The target is the SCP-like protein of Teladorsagia circumcincta.

Target sequence: MYLQKYTCEAESFAQSHANSCEEEVQPANERPGYKENVYRYGGTGGLPEAAEEAMNSWWGQLANSGIPSDMQFTQAIRSRTSQVVTRWTKMAWWNNVQLGCAIRQCSNFKLVVCMYSPGGNDVGKPIYNIGAPCSACAGECFEDLCT

Starting minibinder sequence: NKKELLKLIEKEEKEMEKFYKKAEKKIKKASKDDDDDEEEAEQEIVRLRILKKALKGNLSLLRYRVENDKISKEEFKSFLKRIVSSVQ

A model of the two together, with the target as the first chain:
Amino acid sequence: MYLQKYTCEAESFAQSHANSCEEEVQPANERPGYKENVYRYGGTGGLPEAAEEAMNSWWGQLANSGIPSDMQFTQAIRSRTSQVVTRWTKMAWWNNVQLGCAIRQCSNFKLVVCMYSPGGNDVGKPIYNIGAPCSACAGECFEDLCT
Amino acid sequence: NKKELLKLIEKEEKEMEKFYKKAEKKIKKASKDDDDDEEEAEQEIVRLRILKKALKGNLSLLRYRVENDKISKEEFKSFLKRIVSSVQ
Repeated sequence: MYLQKYTCEAESFAQSHANSCEEEVQPANERPGYKENVYRYGGTGGLPEAAEEAMNSWWGQLANSGIPSDMQFTQAIRSRTSQVVTRWTKMAWWNNVQLGCAIRQCSNFKLVVCMYSPGGNDVGKPIYNIGAPCSACAGECFEDLCT
Repeated sequence: NKKELLKLIEKEEKEMEKFYKKAEKKIKKASKDDDDDEEEAEQEIVRLRILKKALKGNLSLLRYRVENDKISKEEFKSFLKRIVSSVQ
């Protein structure tokens, strides 16, 4: 399990997308090294309220949709057109190290965009690594955390 | 013994909630006293809520591992300590 940091780089990628006010996920070459979640906030709250609703919606996909108990990210999970869980898996991916978000006031909604690095969702890989501490570290390990 | 580990997670989650609540109050107070730019304060509160959500997510995943017997007692203590340290 990696320790995530809120970073200016992740936030900058999120801001670039949010400024477009386009609700579709951007192509990967617009956000190299990041996966993104996008949320249309139609309420009347401020930036903190919009961010909270977006994160609750994305995180809530686990309870609403479920995943197999083996925690494997399969093509079947990726391809769901109902009971979608892919926003939760981007947030929860075991080796995420960076995150950052931006919110843009558009015409009649706020667009919330969050970036996760590496953001996972790799078919055939585990969402959460259940193995021994440090067993999947690319670099050094300190007190059961990868550095 | 599983029940004890779950209670420790609950305790730390409550302390984390208190920490972030206090941090948000400080940001709101400072923007009123020293700086007219409430928009900067609002953006900083967004960053705090995102960080809090990430830490709550880590605690939720730790809870999952305990509930499903996917973690040793030593691994649990190490992971919980690191999660708590990143809040402080």

All structures and effects described here are predictions from a structural model, and none was verified by experiment.

The first design added V46N and E75H to the starting sequence, the initial template, and was strongly disfavored by the calculation. Val46, in the binder's second helix, had rested against the target's Leu47, Pro48, Ala51 and Ile103, while Glu75, in its third helix, only grazed target Gly131. The variant could not be placed reliably. A polar amide probably suited that hydrophobic patch poorly, though the mutations were not tested separately.

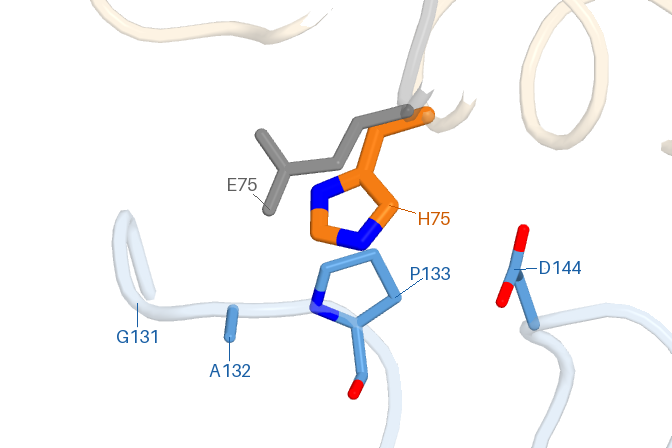
E75H, overlaid on the template's pose near target Gly131 and Pro133, with the old side chain gray, the new one orange and target residues blue. Throughout, dashed lines are the polar contacts of just the one model drawn; the discussion ignores those that don't recur across predictions.

R65M with I83V was predicted to bind much more weakly. In the second helix, Met65 settled against target Ile130, which Arg65 had only brushed. In the third, the shorter Val83 kept little of isoleucine's contact with target Met1, and binder Asn58 lost Met1 too. Looser packing around the target's N-terminus may have contributed.

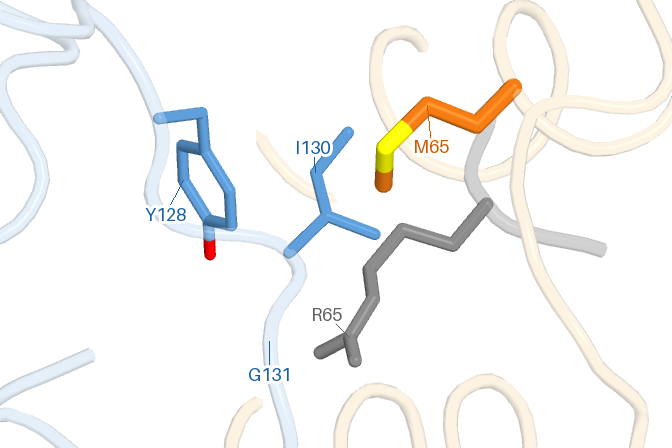
R65M beside target Tyr128, Ile130 and Gly131.

The pair R47E and R82L was predicted to be highly deleterious, leaving no dependable model of the complex. Binder Arg47, in the second helix, had lain against target Tyr6 and formed a salt bridge with Glu11, which a glutamate would be expected to repel. Binder Arg82, in the third, had met target Asp144 and Leu145, so leucine also removed a positive charge beside an acid.

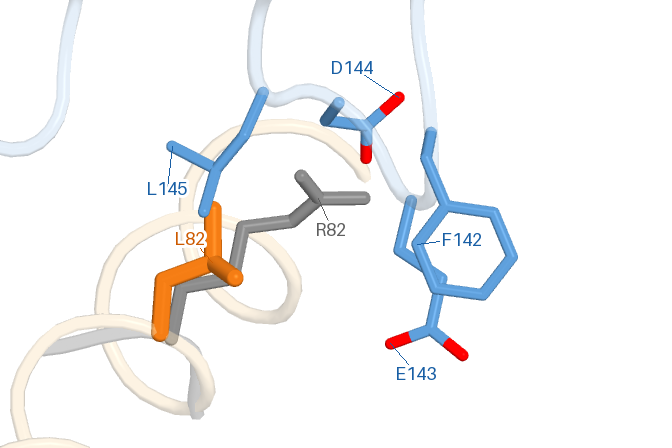
R82L, overlaid on the template's pose near target Glu143, Asp144 and Leu145.

The calculation strongly disfavored I50G with R82M, and the binder's position was again uncertain. Its Ile50 had reached from the second helix to the target's Tyr6, Met55, Leu99 and Cys101. Glycine would leave that hydrophobic site empty and could destabilize the helix, although the loss of Arg82 may also have mattered.

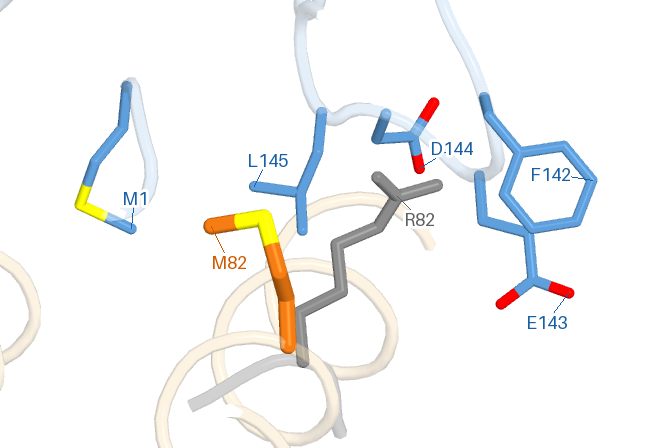
R82M, overlaid on the template's pose near target Met1, Asp144 and Leu145.

E42D and S78D together were predicted to be neutral. In the second helix, the shorter Asp42 kept target Pro48 and gave up Leu47, but also escaped the like charge of target Glu49, perhaps an even trade. Binder position 78, in the third helix, made no lasting contact either way. The template was kept.

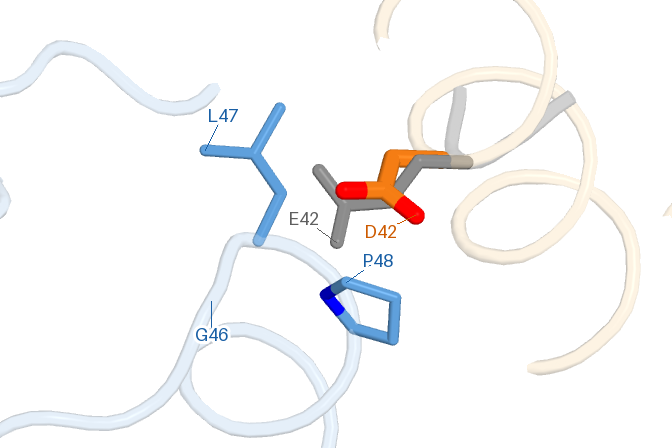
E42D beside target Leu47 and Pro48.

A design combining R65M and E75M was predicted to bind more weakly. Met65 now only skimmed target Met71, Met75 lay loosely along the target loop from Asn129 to Pro133, and binder Ile83 lost target Met1. Two charged residues had apparently been exchanged for hydrophobic ones that found little to bury against.

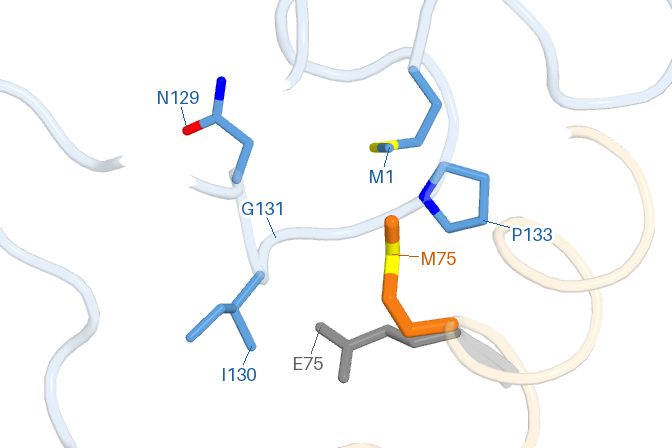
E75M near target Met1 and the Asn129 to Pro133 loop, with the template overlaid on the new pose.

L51E alone left predicted binding essentially unchanged and was not retained. Glutamate at this second-helix position leaned on target Tyr6 as leucine had, suggesting that the contact did not require a fully hydrophobic side chain.

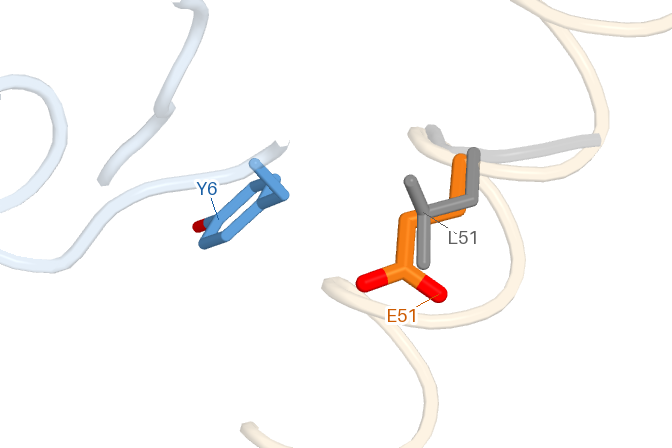
L51E beside target Tyr6.

With D36E and A54Y, both in the second helix, the binder was predicted to bind more tightly. Position 36 stayed clear of the target. Ala54 had made no stable contact either, but Tyr54 nestled among target Gln4, Met55, Trp59 and Met91, hydrogen bonding to Gln4 and the Met91 backbone. The pose shifted, and binder Ile50 exchanged target Tyr6 and Leu99 for Ala51. The tyrosine likely supplied the gain by filling an unused hydrophobic site. This design became the template.

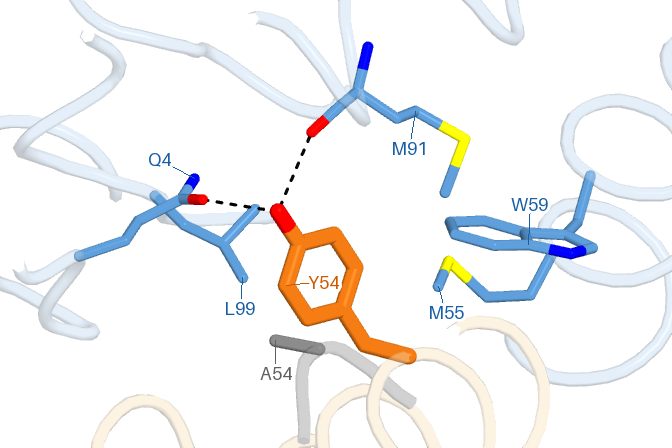
A54Y among target Gln4, Met55, Trp59, Met91 and Leu99.

S85N with S86P, near the end of the third helix, made no real difference in the calculation and was set aside. The serines had only lightly contacted target Leu3, Gln4 and Leu145, and their replacements stayed similarly peripheral. Proline was perhaps tolerated because little helix followed it.

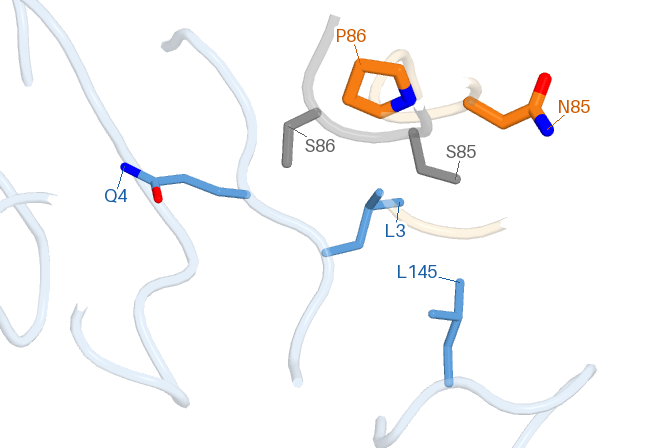
S85N and S86P near target Leu3, Gln4 and Leu145.

The single mutation R47H was predicted to be deleterious. His47 still lay against target Tyr6 and hydrogen bonded to both Tyr6 and Glu11, but the salt bridge was gone. A mostly uncharged ring seemed a poor substitute for arginine opposite this acid.

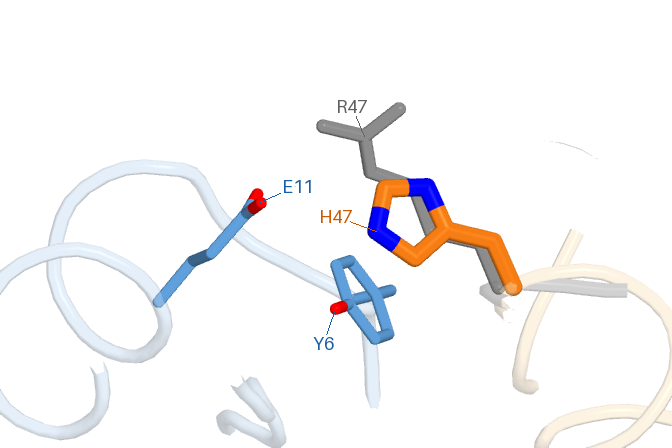
R47H beside target Tyr6 and Glu11.

I50F with Y54L was disfavored by the calculation. Phe50 kept isoleucine's partners and extended to target Ile103, Val112 and Cys114. Leu54, however, lost the tyrosine's hydrogen bonds and sat only loosely near target Met55, Trp59 and Met91. That loss plausibly outweighed any benefit at position 50, though the larger phenylalanine could itself have been a poor fit.

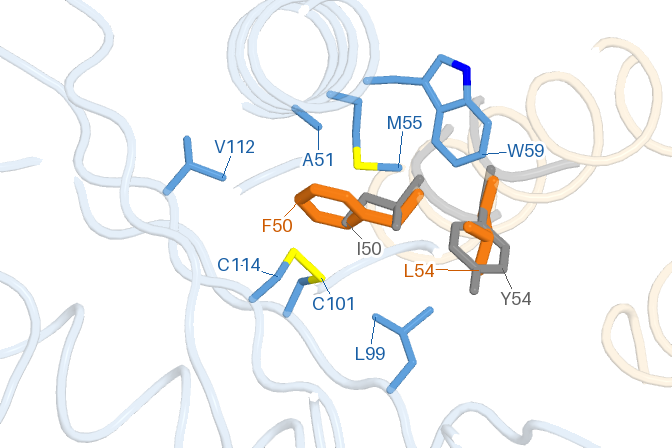
I50F and Y54L near target Ala51, Met55, Trp59, Leu99, Cys101, Val112 and Cys114.

K53G, in the second helix, was predicted to be beneficial. Lys53 had contacted target Glu52 and Met55 and hydrogen bonded to Asn56. Glycine gave these up, but its backbone hydrogen bonded to target Trp59, while binder Ile50 regained target Tyr6 and binder Tyr64 reached Leu62. Removing the side chain may have let the helix sit closer, and the mutation joined the template.

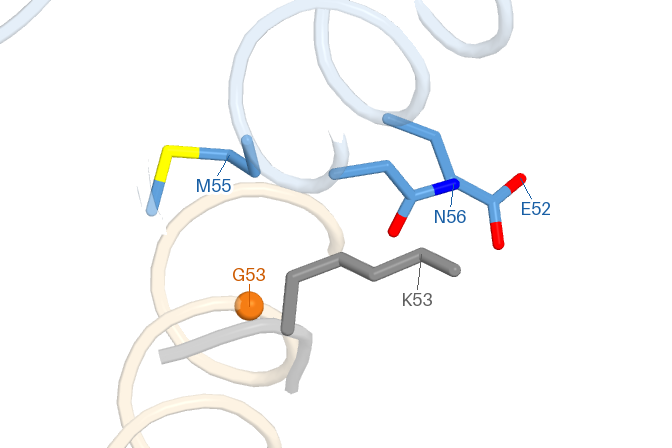
K53G beside target Glu52, Met55 and Asn56.

Further along that helix, L61N and R65H gave a design predicted to bind more tightly. Asn61 preserved leucine's contacts with target Leu62 and Trp88, added Trp59, and hydrogen bonded to Trp88. Where Arg65 had made only glancing contact, His65 fitted against target Met71, Tyr128 and Ile130 and hydrogen bonded to Tyr128. Compact polar groups appeared to suit these aromatic partners, although neither mutation was tested alone. Both were carried into the template.

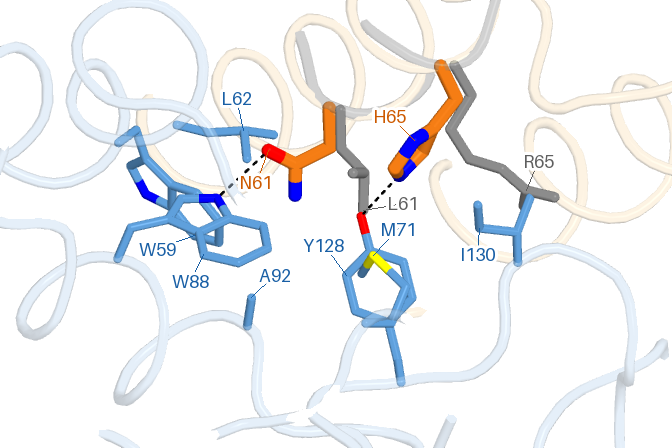
L61N and R65H among target Trp59, Leu62, Met71, Trp88, Tyr128 and Ile130.

S78A and K81A, in the third helix, were predicted to be neutral and were not adopted. Ala78 lost serine's hydrogen bond to target Asp144, and Ala81 lost lysine's contact with Glu143. These polar contacts were probably exposed enough to contribute little.

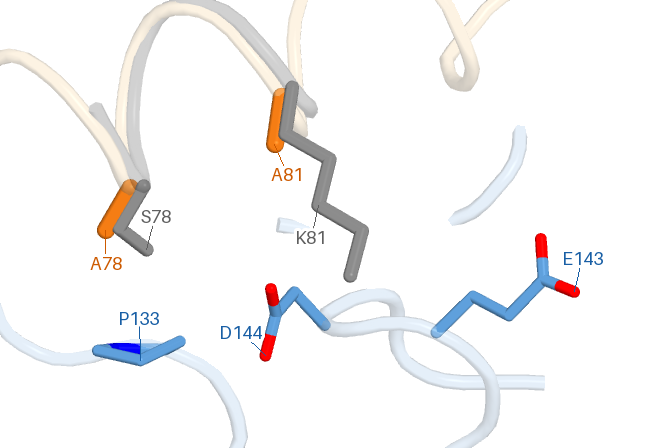
S78A and K81A near target Pro133, Glu143 and Asp144.

N61H with Y64F was predicted to bind far more weakly. His61 hydrogen bonded to target Tyr128 instead of Trp88 and lost Trp59 and Leu62. Tyr64, late in the second helix, had lain against target Leu62, Ala63 and Gly66 and hydrogen bonded to the Ile67 backbone, whereas Phe64 held no stable contact. The hydroxyl may have anchored the ring, but either mutation could have caused the decline.

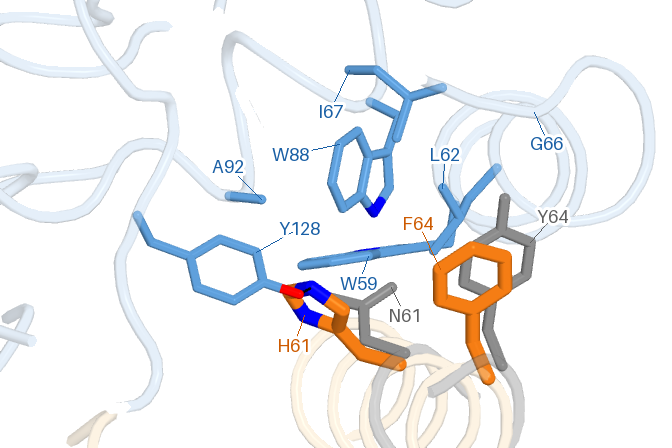
N61H and Y64F near target Trp59, Leu62, Gly66, Ile67, Trp88 and Tyr128.

F79W with R82K was neither favored nor disfavored by the calculation. In the third helix, Trp79 exchanged target Tyr128 for Met1 and Pro133 and hydrogen bonded to the Ile130 backbone. Lys82 kept arginine's packing partners but bonded to the backbones of target Met1 and Pro133 instead of Ile130. The binder's tail meanwhile lost its backbone bonds to target Gln4, perhaps offsetting any gain, and the template stood.

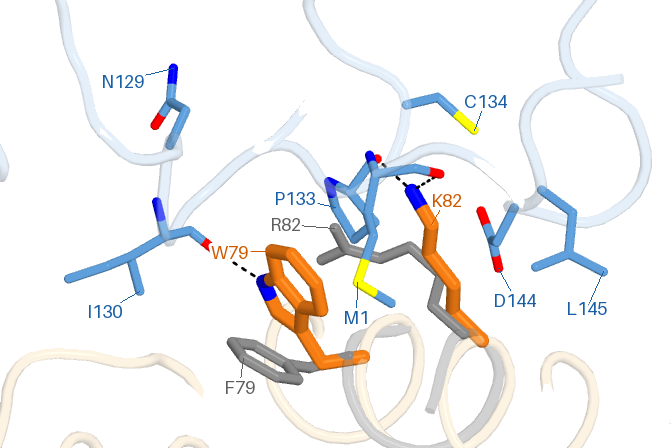
F79W and R82K near target Met1, Ile130, Pro133, Asp144 and Leu145.

The best design overall carried D36E, K53G, A54Y, L61N and R65H. It had a confidently modelled interface and was predicted to bind much more tightly than the starting design.

Final sequence: NKKELLKLIEKEEKEMEKFYKKAEKKIKKASKDDDEDEEEAEQEIVRLRILKGYLKGNLSNLRYHVENDKISKEEFKSFLKRIVSSVQ

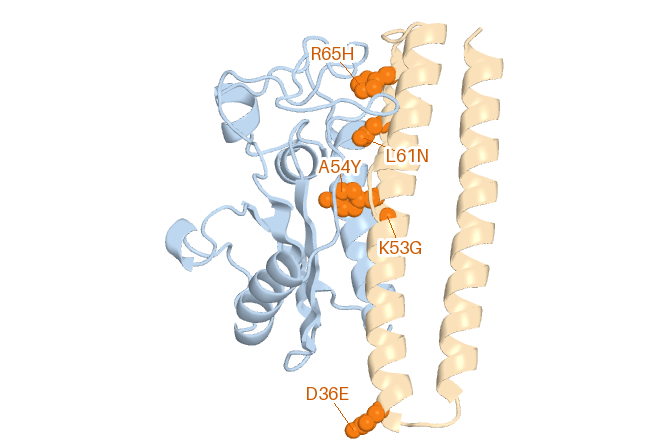
The final complex, with the target pale blue, the binder pale orange and side chains that differ from the start as orange spheres.

Overall, the predictions favored an interface carried by the binder's second helix. It had hydrophobic residues at 46 and 50 facing target Leu47, Pro48, Ala51 and Met55, and an arginine at 47 opposite target Glu11. Glycine at 53 and tyrosine at 54 suited the surface around target Trp59 and Met91. Beyond them, the favored set was Asn61 against target Trp88, Tyr64 bonded to the target's Ile67 backbone, and His65 against target Tyr128. In the third helix, arginine or lysine at 82 was compatible with target Asp144, while binder positions 78, 81, 85 and 86 tolerated the changes tried, as did 42 and 51 in the second.

The clearest thing to avoid was losing the positive charge at 47. The calculation also disfavored designs with a polar residue at 46, glycine at 50, leucine at 54, histidine at 61 with phenylalanine at 64, methionine at 65, or an uncharged residue at 82, though all of that evidence came from paired mutations.